Fitting a nanobody to a phage tail assembly protein

How does a binder hold on to a surface where charged and oily groups lie side by side? Covering nonpolar atoms is usually favorable, but covering a charge strips away its water, a cost that a polar partner must repay. This is the problem posed by our target, a phage tail assembly protein from Rhizobium sp. Root149.

The target sequence, possibly one domain of the protein: MMMVTVTLKKPVEHDGGKLTELHFNREAEVGDMILASRFSTNEEKTAVMLAALSDTPLPLFKKIKLPDFNRILDQTKHLLSDLEGNE

The starting nanobody: QVQLVESGGGLVQAGGSLRLSCAASGFTYPIRRMHWYRQAPGKEREWVAAISARGGDTHYADSVKGRFTISRDNAKNTVYLQMNSLKPEDTAVYYCNVAARDEDGLIDFYWGQGTQVTVSS

In silico complex, binder last:
Amino acid sequence: MMMVTVTLKKPVEHDGGKLTELHFNREAEVGDMILASRFSTNEEKTAVMLAALSDTPLPLFKKIKLPDFNRILDQTKHLLSDLEGNE
Amino acid sequence: QVQLVESGGGLVQAGGSLRLSCAASGFTYPIRRMHWYRQAPGKEREWVAAISARGGDTHYADSVKGRFTISRDNAKNTVYLQMNSLKPEDTAVYYCNVAARDEDGLIDFYWGQGTQVTVSS
């Protein structure tokens, strides 16, 4: 298991302040995959998975700028690759 | 109905210590990451500390590193903030925030009502 922290270069504002870091402290579980399957596009499924793994509300996660999101994907790809072929 | 109740705030002299608690109740799903935030008068709310669902991973804002310690007791659904070497600039309303699944299974943030900490010089 590998813990990942990603610092956002462009923080995301929310009612309680700014989201400046994401912490991925767990492996994905079947429940995460089932949750993501409720969404139709690959992009949204990926966002739902990563939001859940970082304990971040999805609407807030969706405000992350694309360059930061690409860095998140690169650093968390090992957490998602185990779900390939089960979908 | 979900509820987060902070306690342990108060008036303390600079250099002193306080221990804040935040007790959670009414949650259907286990509480995930827990946080402390604070808001000083006239300022935006700022993040202070975070602790992972299992308690093994902690993070702190630079302004509080070495002075504050976050911990949790999952049997009591409670998060704590031990605040040592308090400074007047630590004066704020302290809020707990927790991540938990809502009734649709999606993560949401839940906020407490806050507890006042006042540090006198």

Residues are numbered sequentially along each chain, without an antibody numbering scheme. CDR1, CDR2 and CDR3 are the binder's variable loops, and every mutation is in the binder. All structures and outcomes here are computed predictions, and none has been measured at the bench.

1. What happens when two negative charges go, with D57T in CDR2 and D104K in CDR3? Result: The mutant scores far below the starting design. Originally, D57 lies against target M3, and the backbone of D104 hydrogen bonds to target R38. The mutant cannot be placed with confidence. Lysine might repel that arginine, but either mutation could be responsible.

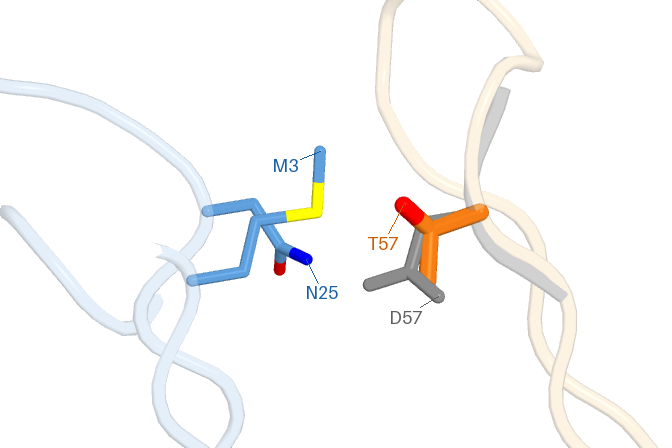
D57T near target M3 and N25, with the old side chain gray, the new one orange and target residues blue. Each close-up shows one of several predicted models, with close polar atoms joined by dashes; a bond that most other predictions lack is treated as absent in the text.

2. Suppose we reverse a CDR1 charge with R33D and add an aromatic ring with D104F? Result: The modelled interaction gets much weaker. Binder R33 forms a salt bridge with target D55 and hydrogen bonds to the backbone of target H23 and S54. No dependable pose remains after the change. Aspartate would plausibly repel the former salt bridge partner, though D104F may also contribute.

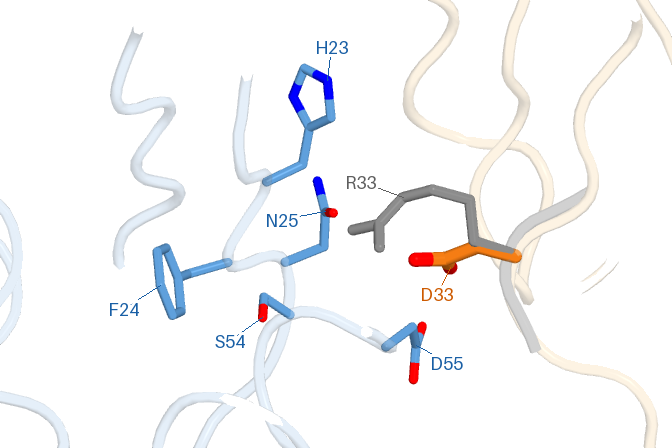
R33D beside target H23, S54 and D55.

3. What if R33K keeps the positive charge while I107D puts an acid in CDR3? Result: This pair ranks far lower than the start. Binder I107 rests on target D55, T56 and P57, and the mutant has no reliable placement. Aspartate would bring like charges together, while lysine lacks arginine's broad array of hydrogen bond donors. Either could matter.

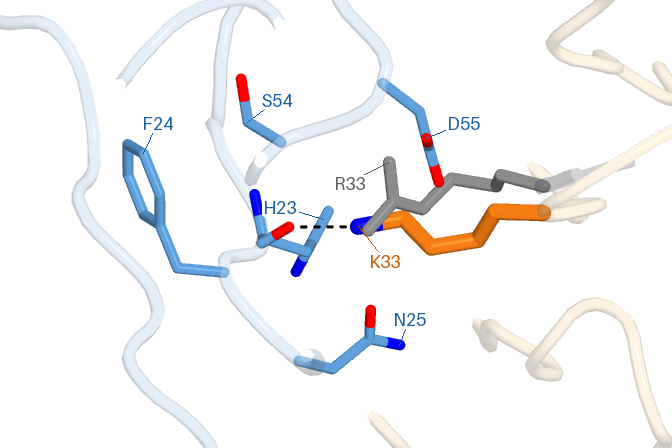
R33K with target H23, N25, S54 and D55.

4. How does a lone charge reversal in CDR2, R54E, fare? Result: It comes out ahead in the prediction and becomes the best design so far. Neither the arginine nor the glutamate touches the target consistently, so contacts do not explain the gain. R54E is carried forward.

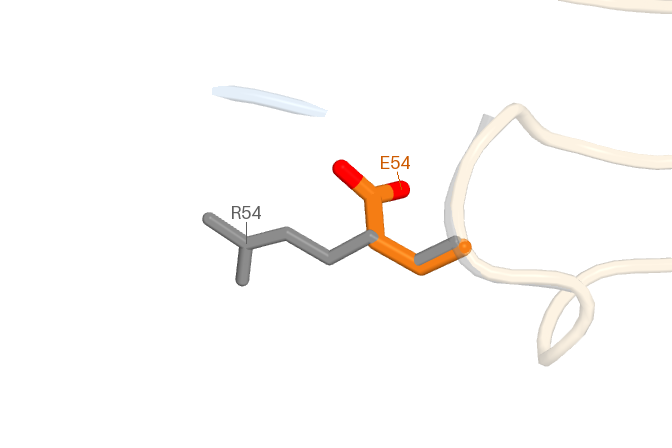
R54E, with no target residue close enough to be drawn.

5. What do two rings in CDR3, D104W and I107H, bring? Result: The mutant ranks far lower than the best design so far. W104 leans on target R38, but the backbone hydrogen bond is gone. H107 keeps isoleucine's neighbors and adds hydrogen bonds to target D55 and the backbone of target L58. The pose shifts, however, and binder R33 trades its bond to the backbone of target H23 for one to target G16. New bonds apparently need not compensate for a disturbed arrangement.

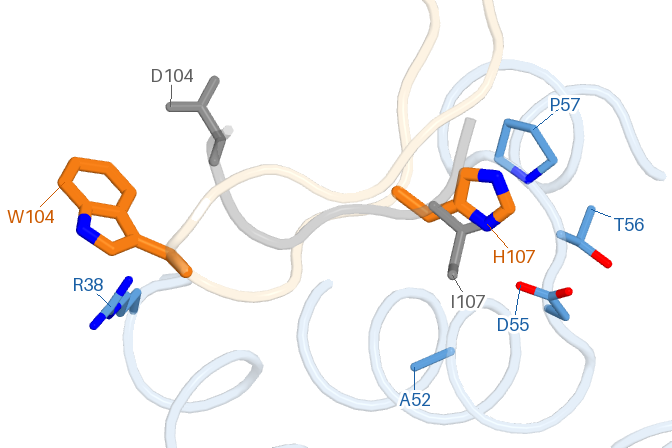
I107H and D104W among target R38, D55, T56 and P57.

6. And if G55N adds an amide to CDR2 while F109L removes a ring from CDR3? Result: The modelled interaction gets stronger, and both mutations are kept. Where glycine had no lasting contact, binder N55 hydrogen bonds to the backbone of target N25. L109 retains target P57 but gives up phenylalanine's contacts with target H14 and L60. Elsewhere, binder W47 settles against target E21 and H23. The new contacts may outweigh those lost, although neither mutation can be credited alone.

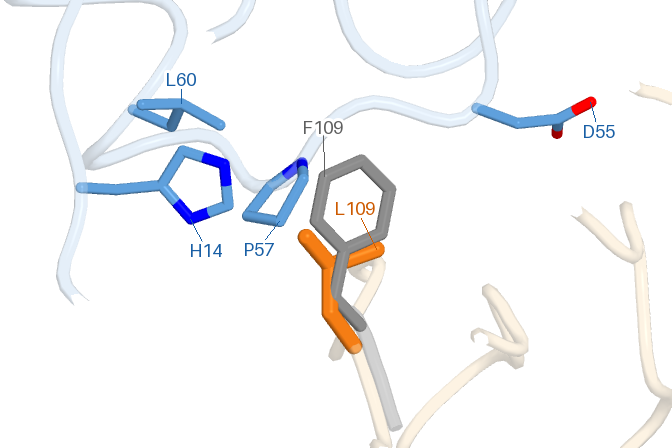
F109L near target H14, P57 and L60.

7. How does CDR3 respond when I107G removes a side chain and L109E introduces a charge? Result: The mutant falls far behind in the prediction. Both original residues cover target P57, and without them no convincing complex emerges. Proline's ring is nonpolar, so a likely reading is that glycine leaves it bare while glutamate makes a poor cover.

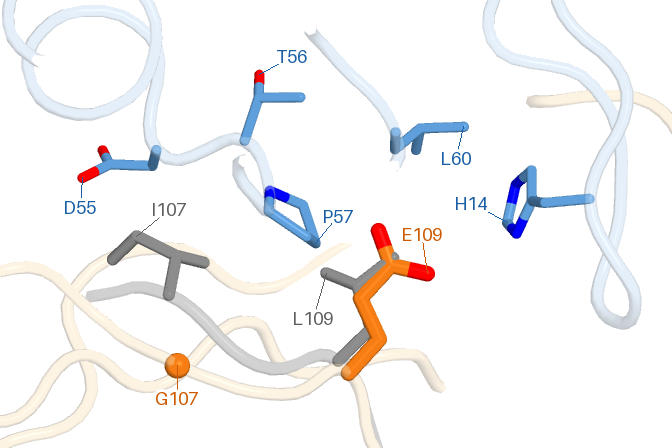
I107G and L109E with target H14, D55, T56 and P57.

8. What comes of moving a negative charge along CDR3, through D104N and I107E? Result: This mutant scores far below the best design so far. In that design, D104 has a salt bridge to target R38 as well as its backbone bond. The mutant's pose is uncertain, but asparagine cannot form the bridge, and glutamate would probably sit uncomfortably near target D55.

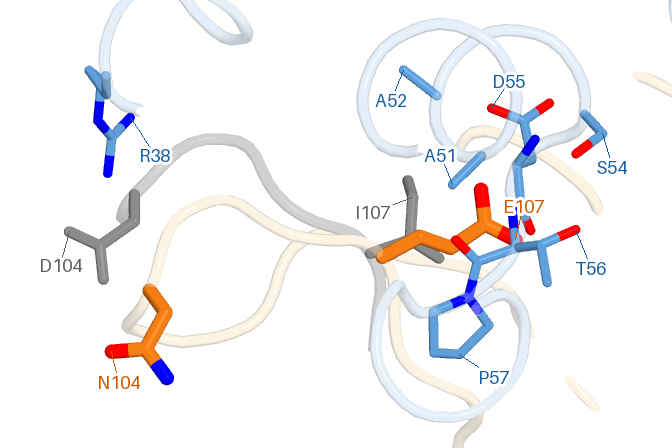
I107E and D104N beside target R38, D55 and P57.

9. Now consider D57G with I107L: what follows from deleting one side chain and reshaping another? Result: The design ranks much lower. Binder D57 only grazes target M3 and N25, whereas I107 sits against target D55, T56 and P57. The mutant finds no trustworthy pose. Leucine branches farther from the backbone than isoleucine and may fit differently, but glycine could also loosen CDR2.

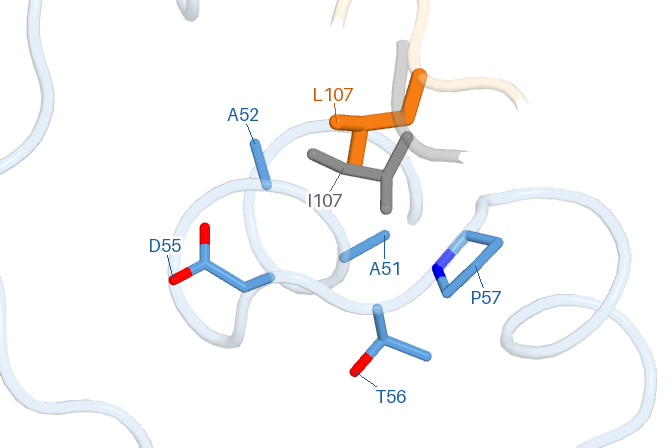
I107L next to target D55, T56 and P57.

10. What about an aromatic ring in CDR2, D57F, and a flexible side chain in CDR3, L109M? Result: The mutant scores above the best design so far and replaces it. F57 presses against target M3 and N25, which aspartate only brushed. M109 keeps target P57 and regains target H14, while binder R45 and W111 gain hydrogen bonds to target G16 and D15, respectively. Fuller packing is a reasonable explanation, with each mutation's share unknown.

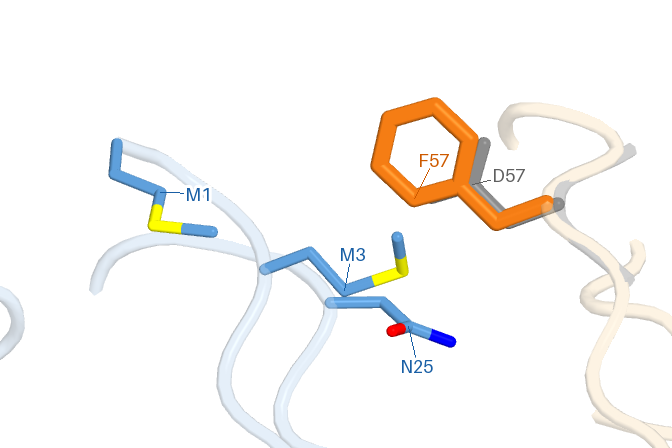
D57F alongside target M1, M3 and N25.

11. How do an added acid, G105D, and an unbranched side chain, I107M, play out in CDR3? Result: The modelled interaction becomes far weaker. G105 skims target L35, and D105 skims both that residue and target R38. M107 has the same partners as isoleucine. Such similar contacts leave the drop unexplained, though loop shape or closeness of fit may be involved.

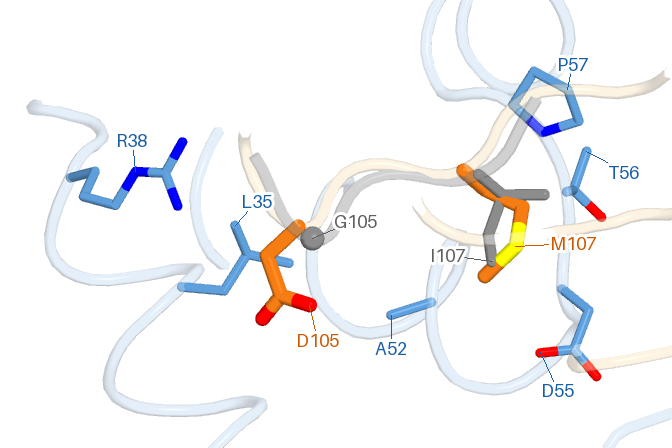
I107M and G105D with target L35, R38, D55 and P57.

12. Suppose R33S shortens a CDR1 side chain while G105E adds a long one to CDR3? Result: The pair comes out far behind in the prediction. S33 still touches target D55 but loses arginine's salt bridge and its hydrogen bond to the backbone of target H23. E105 makes only glancing contact with target L35 and R38. The missing polar bonds are a plausible cause, although replacing glycine may carry its own cost.

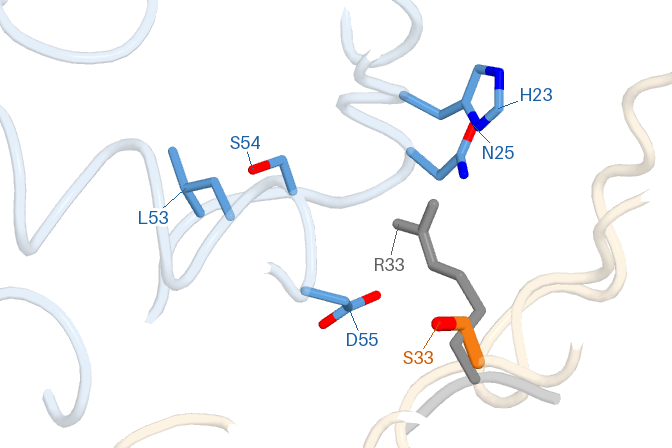
R33S near target H23, S54 and D55.

13. What if the neighboring CDR1 charge is reversed, R32D, together with I107M? Result: The mutant ranks far lower. Binder R32 sits near the like charge of target R26, but also forms a salt bridge with target D55. Aspartate might ease one repulsion only to create another. With no reliable pose, and with I107M also in mutant 11, we cannot assign the loss to R32D.

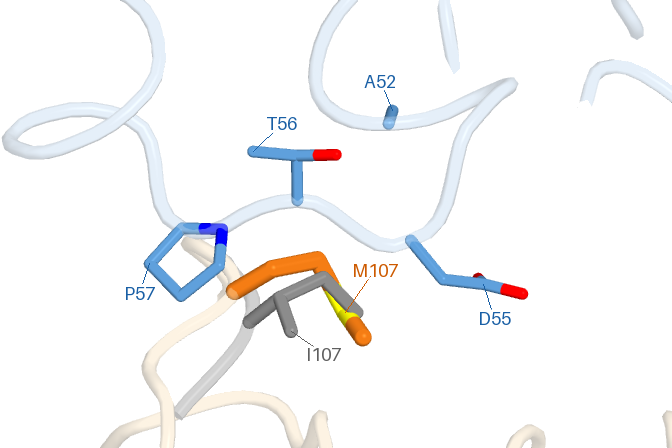
I107M beside target A52, D55, T56 and P57.

14. Where does restoring aspartate with F57D, alongside M109P, take us? Result: The design scores far below the best design so far. F57 covers target M3 and N25, and M109 covers target H14 and P57, whereas the mutant has no well-defined placement. Earlier designs hold a pose with D57, so suspicion falls on proline, which restricts the backbone and lacks an amide hydrogen.

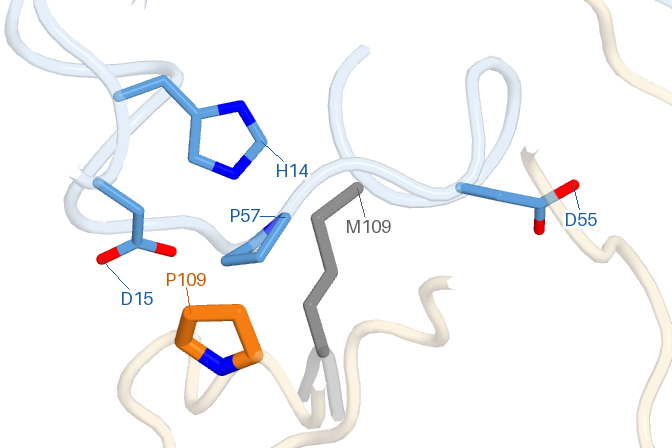
M109P with target H14, D15 and P57.

15. What does I107H do by itself? Result: The modelled interaction gets much weaker. Isoleucine's seat on target D55, T56 and P57 gives way to an uncertain pose, and here a single mutation is responsible. A flat, polar ring seems a poor substitute for a branched hydrocarbon, in keeping with mutant 5.

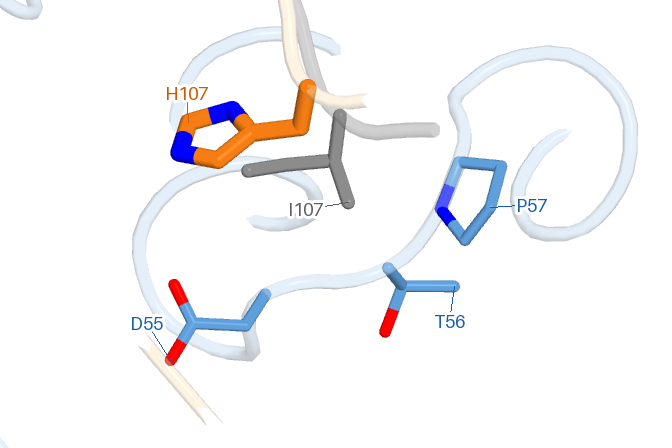
I107H near target D55, T56 and P57.

16. How about two conservative CDR3 mutations, L106V and I107L? Result: Together they rank far lower. Binder L106 normally meets target L35, with I107 on the patch around target P57, but the mutant cannot be positioned reliably. Both replacements remain nonpolar, which suggests that reach and branching matter at one or both positions.

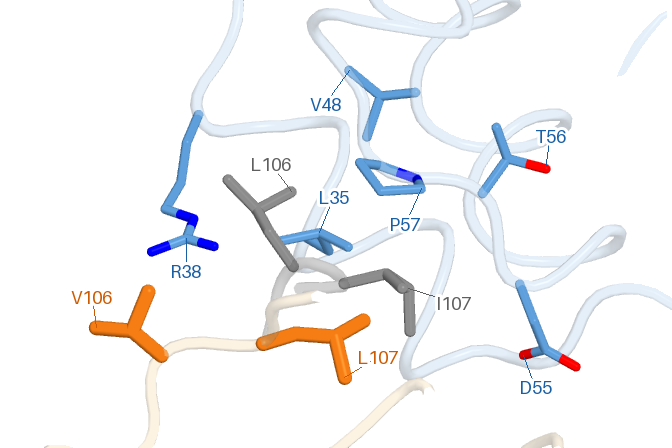
I107L and L106V among target L35, V48, D55 and P57.

17. What is the effect of smaller, neutral polar residues, F57N and M109S? Result: The mutant comes out behind in the prediction, though less severely than mutant 14. N57 still lies against target M3 but loses target N25, and S109 scarcely reaches target H14 and P57. Thinner packing probably accounts for the decline.

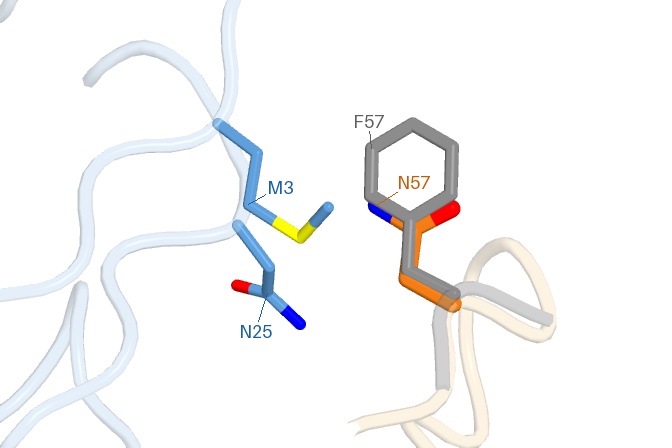
F57N beside target M3 and N25.

18. What happens when R33M keeps a long side chain without its charge, and D104S removes an acid? Result: The mutant scores far below the best design so far, and no credible pose appears. Methionine can reproduce neither arginine's salt bridge to target D55 nor its bond to the backbone of target H23. Serine could in principle keep the backbone bond to target R38, but its effect is not isolated.

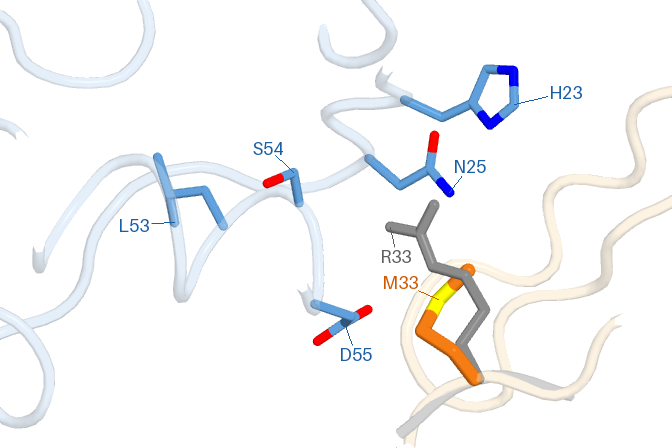
R33M with target H23, S54 and D55.

The best design overall is mutant 10, which carries R54E, G55N, D57F and F109M relative to the start. It ranks far higher than the starting nanobody, and its interface is predicted with confidence.

Its sequence: QVQLVESGGGLVQAGGSLRLSCAASGFTYPIRRMHWYRQAPGKEREWVAAISAENGFTHYADSVKGRFTISRDNAKNTVYLQMNSLKPEDTAVYYCNVAARDEDGLIDMYWGQGTQVTVSS

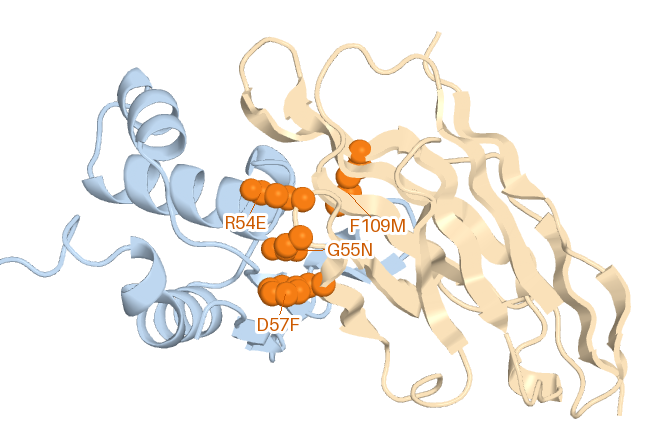
The whole final complex, with the target pale blue, the binder pale orange and side chains that differ from the start as orange spheres.

So what does this target want from a binder? The predictions favor an interface built around target D55, T56 and P57. Binder arginines at 32 and 33 pair with the aspartate, R33 also bonds to the target backbone, and isoleucine at 107 lies across the patch. Every mutant that alters these positions ranks far lower, even with similar side chains, although only I107H is tested alone.

Around that center, the predictions favor substantial nonpolar side chains on the binder: F57 against target M3 and N25, L106 against target L35, and M109 against target H14 and P57. Binder N55 offers a hydrogen bond to the target backbone, D104 sits by target R38, and E54 is preferred to arginine for reasons the contacts do not reveal. Since most mutations come in pairs, the cautions are inferences: avoid adding acids near target D55, replacing binder G105 with an acid, or putting small polar residues, charges or proline where the binder supplies nonpolar packing.